Engineer: A tryptophan on one of the target's helices offers its broad ring to the binder. The target is a putative reverse transcriptase zinc-binding domain-containing protein from Rosa chinensis, possibly just one domain of it, and the binder is an 84-residue minibinder.

Target sequence: MFCRARIQPKVKSFIWRFARGIVPTKEALARRHVQLPNQVCAFCEGELETDLHLFKNCNVVACFWLYSTLGLKARNHQSSSLSGWILDMMEVLRAQQLDIFFMAAWTIWVERNNAVWNGSDFVPVHAASWSMNLHEYQMQSSDQFSVTQSID

Starting binder: MSKLSPEGIKEIWKQAAENLDPELLFAFVESFLNFLSDNLEVEISPEVEEGIEIAIAALKKEDREYAEEQLDRVLEEAREYAAQ

Here is the predicted structure of the unmutated complex.
Amino acid sequence: MFCRARIQPKVKSFIWRFARGIVPTKEALARRHVQLPNQVCAFCEGELETDLHLFKNCNVVACFWLYSTLGLKARNHQSSSLSGWILDMMEVLRAQQLDIFFMAAWTIWVERNNAVWNGSDFVPVHAASWSMNLHEYQMQSSDQFSVTQSID
Amino acid sequence: MSKLSPEGIKEIWKQAAENLDPELLFAFVESFLNFLSDNLEVEISPEVEEGIEIAIAALKKEDREYAEEQLDRVLEEAREYAAQ
Repeated sequence: MFCRARIQPKVKSFIWRFARGIVPTKEALARRHVQLPNQVCAFCEGELETDLHLFKNCNVVACFWLYSTLGLKARNHQSSSLSGWILDMMEVLRAQQLDIFFMAAWTIWVERNNAVWNGSDFVPVHAASWSMNLHEYQMQSSDQFSVTQSID
Repeated sequence: MSKLSPEGIKEIWKQAAENLDPELLFAFVESFLNFLSDNLEVEISPEVEEGIEIAIAALKKEDREYAEEQLDRVLEEAREYAAQ
């Protein structure tokens, strides 16, 4: 439903779990006795990495949302949970906007994993541009996959 | 953020296999495999290889077909990287 275009399996798998609030953040892992050495958000380095913080309320991520095509003022939306915020977004965003929203969430997750496992820096304006380019590429590849022979 | 040691990575995956519910374990393992696929230049020590094996085994335990598809994707990407 939320993905009308043919999206890569890894992205689709993430979006499906993300929409259901199943994200392996440091806080989620710690609640289940899986302890990463550092519990703070790798982007802002000042607050606990909860799912709501990582995807919505982090000051660095807030810049990313503002620079996105959606121009989303994520911190202004009041929600006590990530799942609640996602449901609200699913109710108000049109299909194309929702695709952009989920691709942006995927971008945040990719960048978070690069920061956590590889020490990479997150640059919101570059990440927002990359997210939109990836969205356009995924839509083109999905639409053209059956007619394009991409072997080797 | 500082890189985790190879021994630290192996211990994290052992804890995950022992403690996470299936869907969160799936999400965690898949995220790590996707990270590795995006960072094929990362040096792989014996401990990281053991961590990868633990992660793959945990994923196969929960959804064998999907786990094999993701492993095949990562292997294909590694072959393409090596051909550069």

How do they fit together?

Analyst: That tryptophan is the target's Trp117, which meets Phe28, Phe32 and Phe35 on the binder's second helix. The same helix sets acidic side chains against the target's Lys10, Arg17 and Arg20, while the binder's first helix lies along a target loop containing Val34 and Leu36. All structures and changes in binding here are computed, not measured. Each candidate is compared with the template, the best design so far.

Engineer: What does Pro22Asp+Glu62Asp do to the starting binder?

Analyst: It brings a large predicted loss, so the template stays. Binder position 22 is in the second helix and 62 in the fourth, and neither holds a contact with the target before or after. The binder's Ser31 adds a hydrogen bond to the target's Asn113, but the contacts don't explain the loss.

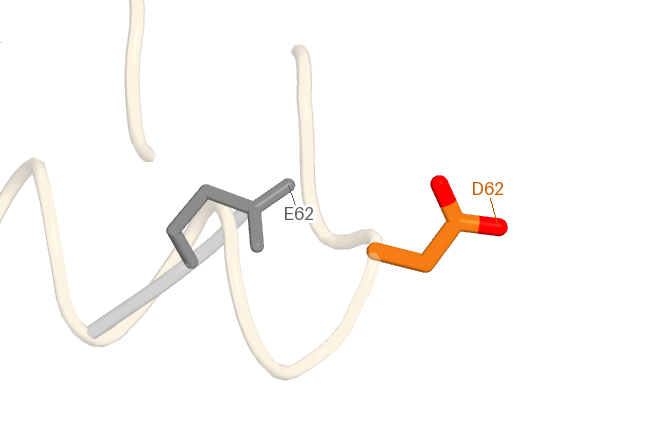
Glu62Asp, with the old binder overlaid on the new pose and no target residue near enough to draw; close-ups show old side chains gray, new ones orange and target residues blue. These views use one predicted model apiece and draw its polar contacts as dashes; the text goes by what most predictions agree on, which may be fewer bonds.

Engineer: And Ser2Ile+Asn19His?

Analyst: Predicted binding is about level, and neither edit is kept. In the binder's opening loop, Ser2 only grazes the target's Val116, whereas the greasier isoleucine nestles against Leu36, Pro37, Val116 and Trp117 and forms a backbone hydrogen bond with Val116. His19, in the binder's first helix, settles against the target's His33. However, binder Phe28 loses target Trp117 and binder Phe35 loses target Asn114, which may offset the additions.

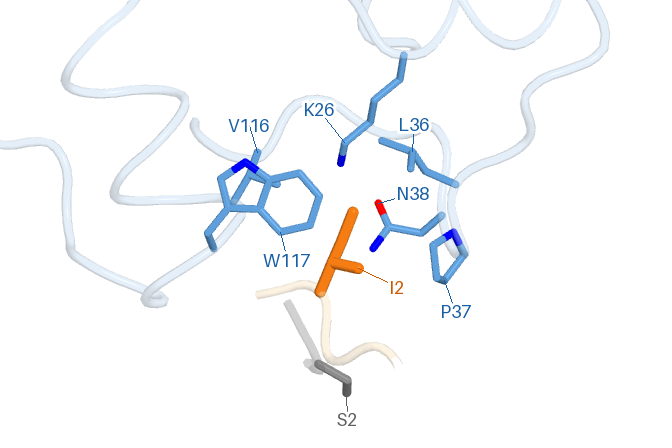
Ser2Ile near the target's Leu36, Pro37, Val116 and Trp117, with the old binder overlaid on the new pose.

Engineer: How does Ser2Asn+Trp13Phe fare?

Analyst: It gives a predicted gain and becomes the template. Binder Asn2 has no lasting hold on the target, and position 13, in the first helix, has none with either ring. The smaller ring might suit the binder's own packing, but the contacts offer no explanation, and neither edit can be credited alone.

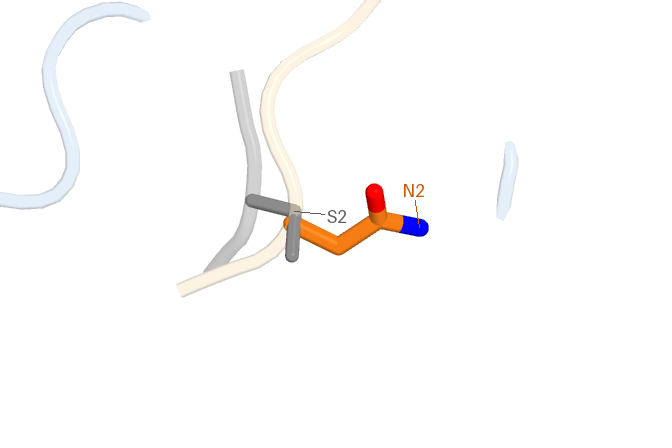
Ser2Asn, with no target residue close enough to be drawn.

Engineer: What about Phe28Tyr+Leu40Pro?

Analyst: A predicted gain makes this the new template. Binder Tyr28 keeps the phenylalanine's contacts with the target's Pro24, Leu29 and Trp117, nonpolar surfaces well suited to a ring. Position 40, in the loop after the binder's second helix, stays off the target, though proline could stiffen that loop. Binder Ser31 now also touches target Trp117, while binder Phe35 leaves target Asn113. The two edits' contributions can't be separated.

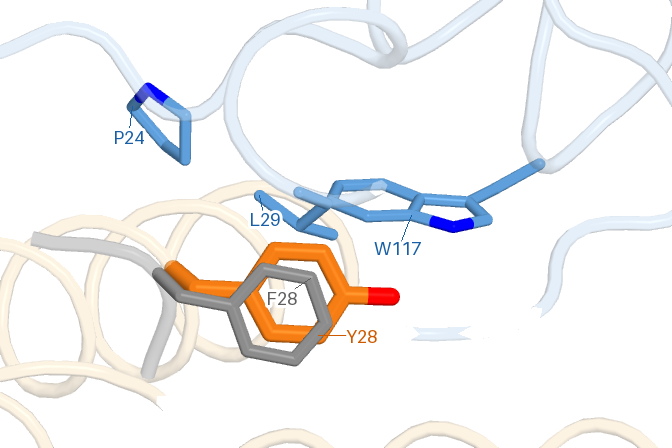
Phe28Tyr beside the target's Pro24, Leu29 and Trp117.

Engineer: What does Pro22Asp+Glu62Asp do on this template?

Analyst: Here the result is a predicted gain, and both edits are carried forward. Again, neither position engages the target, so the contacts can't explain why the same pair hurt the starting binder. The effect apparently depends on the surrounding sequence, or reflects variability in the predictions.

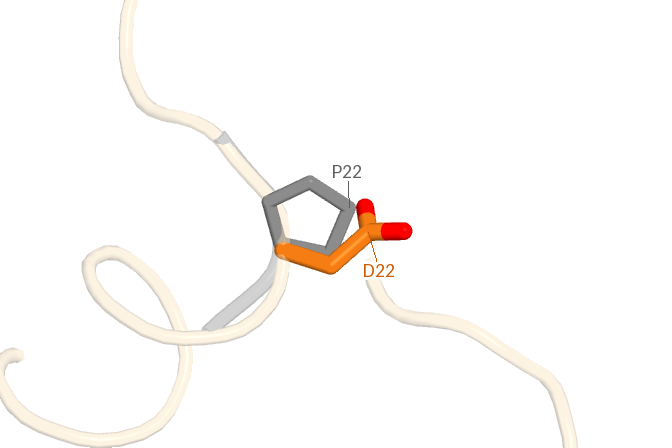
Pro22Asp, with no target residue within drawing range.

Engineer: Where does Phe26Met+Phe35Leu lead?

Analyst: To a large predicted loss, so it is dropped. Binder Met26 rests against the target's Arg17 as the phenylalanine did, but without a ring face to offer the positive charge. Binder Leu35 retains the target's Asn114 and Trp117 and trades Asn118 for Asn113. The binder's Tyr28 and Ser31 also lose Trp117. Weaker packing around that tryptophan is a plausible cause, though either edit could contribute.

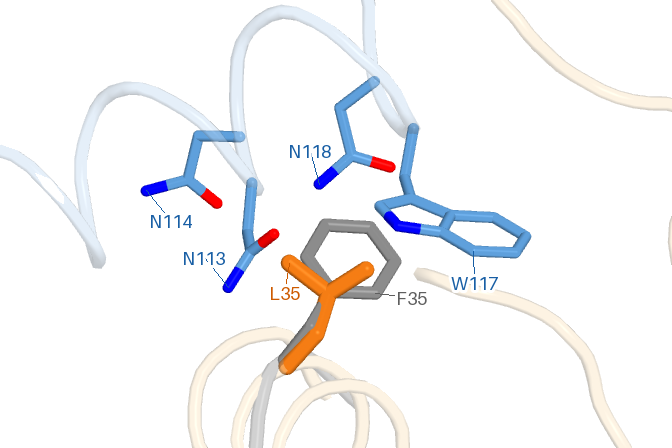
Phe35Leu among the target's Asn113, Asn114, Trp117 and Asn118.

Engineer: What happens with Leu20Asn+Phe32Leu?

Analyst: The predicted loss is large, and the template stands. Leu20, in the loop between the binder's first two helices, sits against the target's Leu29, Arg32 and Val34, and polar asparagine gives up that whole patch. Binder Leu32 still reaches target Trp117. The binder also changes position, its Lys3, Leu4 and Ile12 parting from the target's Asn118, Pro37 and Leu36. Leu20 looks like a hydrophobic anchor, although the lost ring at 32 may matter too.

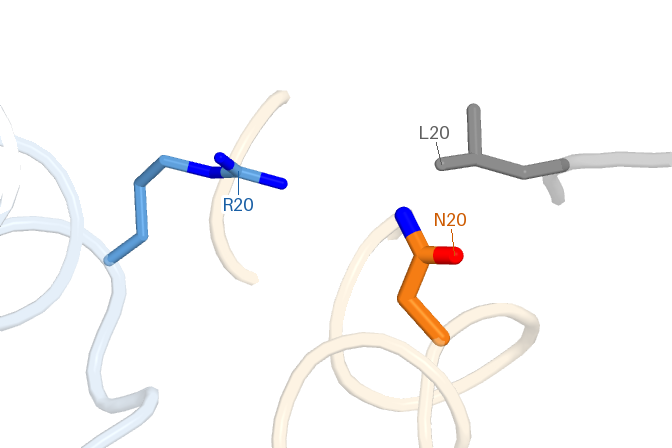
Leu20Asn with the target's Arg20, the old binder overlaid on the new pose.

Engineer: How about Asn2Glu+Leu24Tyr?

Analyst: The prediction is essentially unchanged, so the template is too. Binder Glu2 lacks even the asparagine's faint touch on target Val116. In the second helix, Tyr24 keeps the leucine's contacts with the target's Pro24 and Arg32, adds Ile22 and Val23, and hydrogen-bonds to the Gly21 backbone. Binder Asn19 also bonds to the backbone of target His33. There is room for a ring here, but no evident reward.

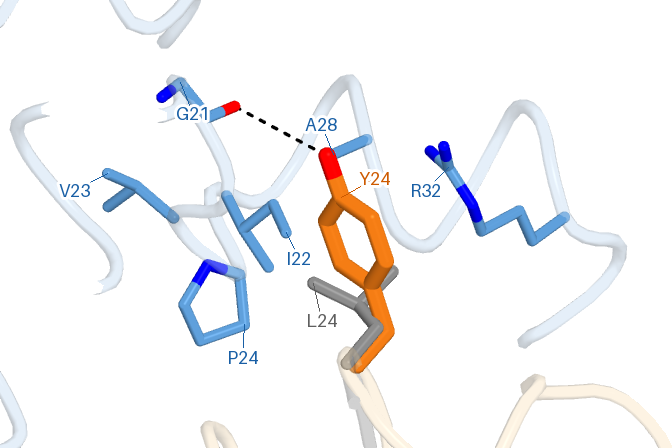
Leu24Tyr by the target's Gly21, Ile22, Val23, Pro24 and Arg32.

Engineer: And Phe35Leu+Asp38Ser?

Analyst: That pair shows a large predicted loss and is discarded. In the template, binder Phe35 lies against the target's Asn114, Trp117 and Asn118, and binder Asp38 forms a salt bridge with target Lys10. The candidate can't be placed reliably, so its contacts are unknown. Removing a ring and a charge together may loosen this end of the second helix.

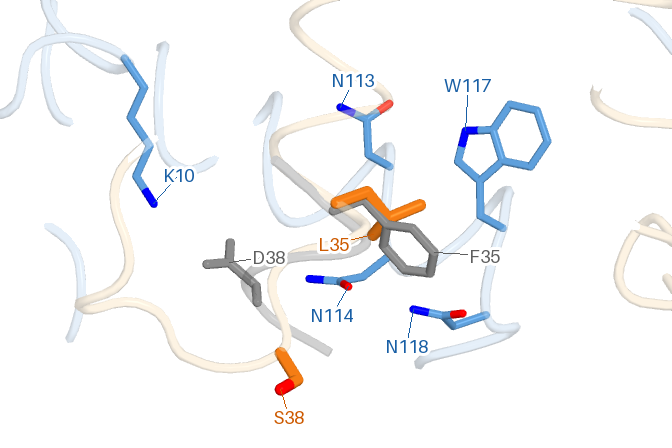
Phe35Leu+Asp38Ser with the target's Lys10, Asn113, Asn114, Trp117 and Asn118.

Engineer: What comes of Met1Ser+Leu24Phe?

Analyst: There is no clear predicted change, and the pair isn't adopted. The binder's terminal Met1 only brushes target Glu45, and serine stays clear. Binder Phe24 holds the target's Pro24 and Arg32 and adds Ile22, while binder Lys3 loses target Asn118. As with tyrosine, the extra bulk seems merely tolerated.

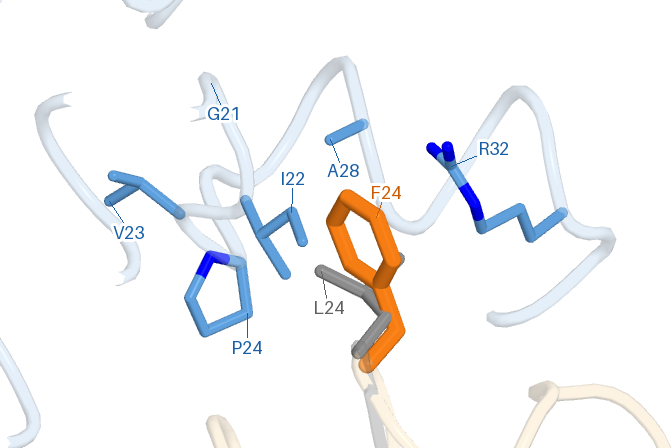
Leu24Phe next to the target's Ile22, Pro24 and Arg32.

Engineer: What is the outcome for Glu23Gln+Glu30Asp?

Analyst: A predicted loss, which leaves the template in place. Both positions are in the binder's second helix. Neutral Gln23 still touches the target's Ile22 but forfeits the salt bridge to Arg20. The shorter Asp30 keeps its salt bridge to the target's Arg17 but loses the hydrogen bond to Ser13. Less charge or less reach might be responsible; this pair can't say which.

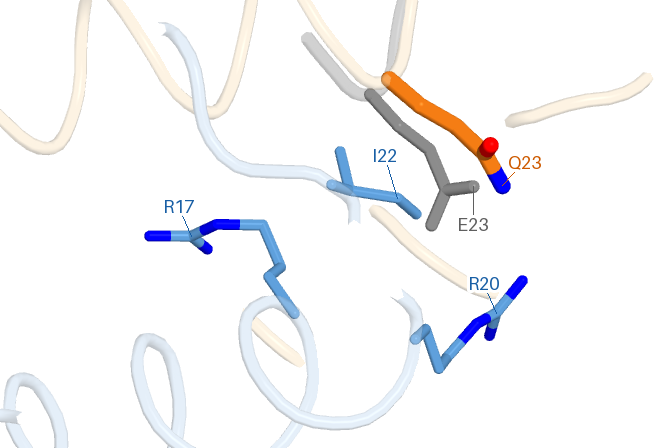
Glu23Gln near the target's Arg17, Arg20 and Ile22.

Engineer: How does Asp21Phe+Asn34Val compare?

Analyst: It is set aside with a large predicted loss. Binder loop residue Asp21 only skims target Arg32 in this template, and phenylalanine finds no partner. Binder Val34 touches target Lys10 as the asparagine did. The binder sits differently, however: its Asp22 now pairs with target Arg32, while its Gln15 loses a hydrogen bond to the target's Gln35 backbone. An unpartnered ring or a beta-branched residue in a helix could disturb the binder's shape, but that is inference.

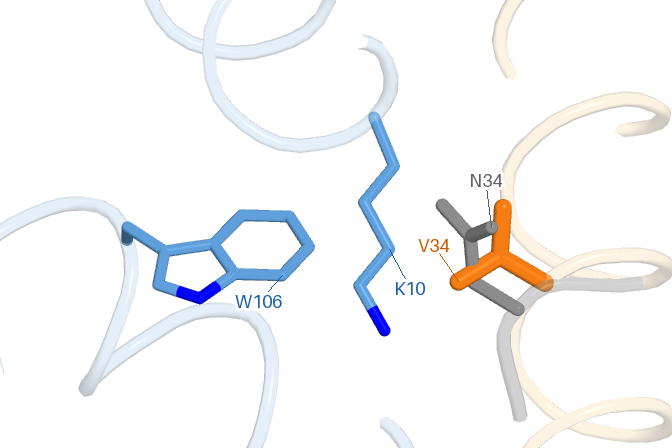
Asn34Val with the target's Lys10 and Trp106.

Engineer: What about Glu23Asp+Glu41Asp?

Analyst: Predicted binding holds about steady, and the template is retained. Binder Asp23 keeps the target's Ile22 but loses the salt bridge to Arg20, and binder loop residue 41 gives up a marginal touch on target Asn118. So that bridge seems dispensable. The earlier loss with Gln23 may instead reflect the missing negative charge, or its partner edit.

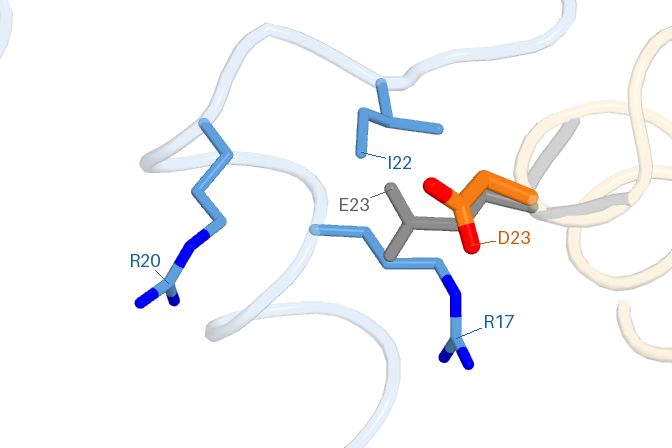
Glu23Asp near the target's Arg17, Arg20 and Ile22.

Engineer: And Asn2Glu+Phe26Ala?

Analyst: This one registers a predicted loss and isn't kept. Binder Ala26 scarcely reaches the target's Arg17, which the ring used to cover, though binder Ala27 now touches it. Glu2 is again off the target. Since Asn2Glu also appears in a candidate with unchanged predicted binding, the missing ring is the likelier cause.

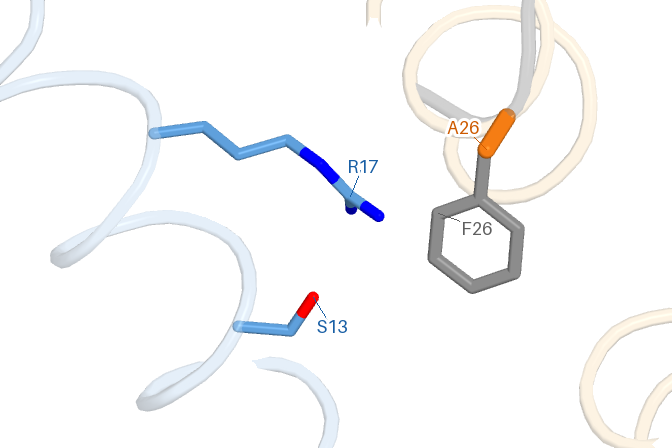
Phe26Ala facing the target's Ser13 and Arg17.

Engineer: What does Met1Val+Val42Thr change?

Analyst: Little in predicted binding, so the template remains. Binder Val1 drops the methionine's glancing contact with target Glu45. Thr42, a polar look-alike of valine in a binder loop, just grazes target Asn118 as before. Both sit at the fringe, where side-chain chemistry probably matters less.

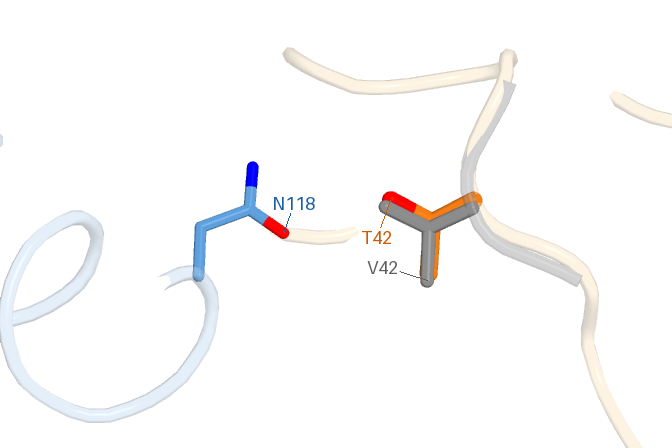
Val42Thr beside the target's Asn118.

Engineer: How does Leu24Ile+Glu30Tyr turn out?

Analyst: It is roughly even in the predictions and isn't carried forward. Binder Ile24 preserves the contacts with the target's Pro24 and Arg32. Binder Tyr30 abandons the target's Arg17 salt bridge and Ser13 hydrogen bond, but leans on Lys10 and Ser13 and bonds to the Lys10 backbone. These contacts may compensate, something the short Asp30 has no ring to do.

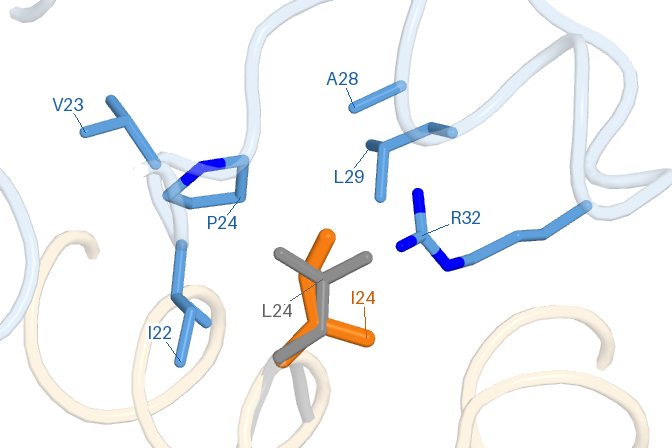
Leu24Ile with the target's Ile22, Pro24, Leu29 and Arg32.

Engineer: And Phe26Tyr+Phe35Asp?

Analyst: A large predicted loss follows, and the template is unchanged. No dependable arrangement emerges, so neither new side chain's contacts can be read. Tyrosine preserves the ring that faced the target's Arg17, whereas aspartate puts a small charged group where a ring met its Trp117. That points to binder position 35: every candidate replacing Phe35 shows a large predicted loss, though always with another edit alongside.

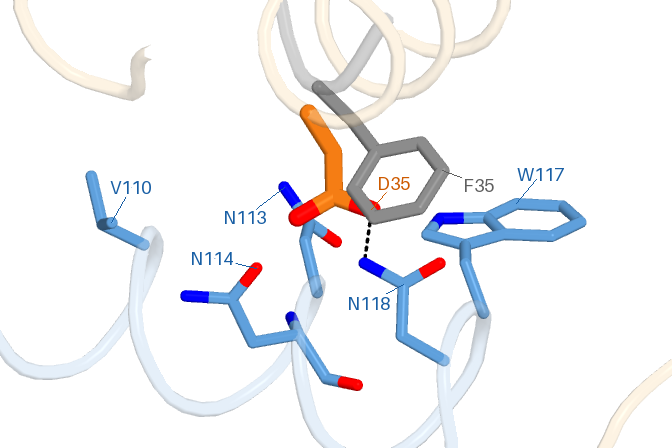
Phe35Asp with the target's Asn113, Asn114, Trp117 and Asn118.

Engineer: Which design is best overall?

Analyst: The template carrying Ser2Asn+Trp13Phe+Pro22Asp+Phe28Tyr+Leu40Pro+Glu62Asp. It shows a large predicted gain over the start, with a confidently modelled interface. Of the edited positions, only 28 is in firm contact with the target.

Final binder: MNKLSPEGIKEIFKQAAENLDDELLFAYVESFLNFLSDNPEVEISPEVEEGIEIAIAALKKDDREYAEEQLDRVLEEAREYAAQ

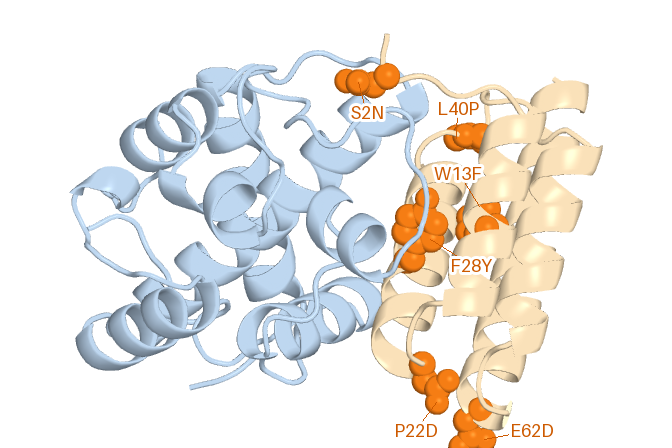
The whole final complex, with the target pale blue, the binder pale orange and side chains that differ from the start as orange spheres.

Engineer: So what does this target want from a binder?

Analyst: The predictions favor aromatic rings around the target's Trp117, here the binder's Tyr28, Phe32 and especially Phe35. They also favor binder Phe26 against target Arg17, and a hydrophobic binder Leu20 against the target's Leu29, Arg32 and Val34. Binder position 24 accepts several bulky hydrophobic or aromatic side chains.

The binder's acids at 23, 30 and 38 complement the target's Arg20, Arg17 and Lys10, although aspartate at 23 and tyrosine at 30 appear tolerated. Because the edits come in pairs, these preferences are inferences. The predictions argue against shrinking the rings at 26, 32 or 35, making 20 polar, or combining Phe21 with Val34, and they give no reason to add contacts at the fringe for their own sake.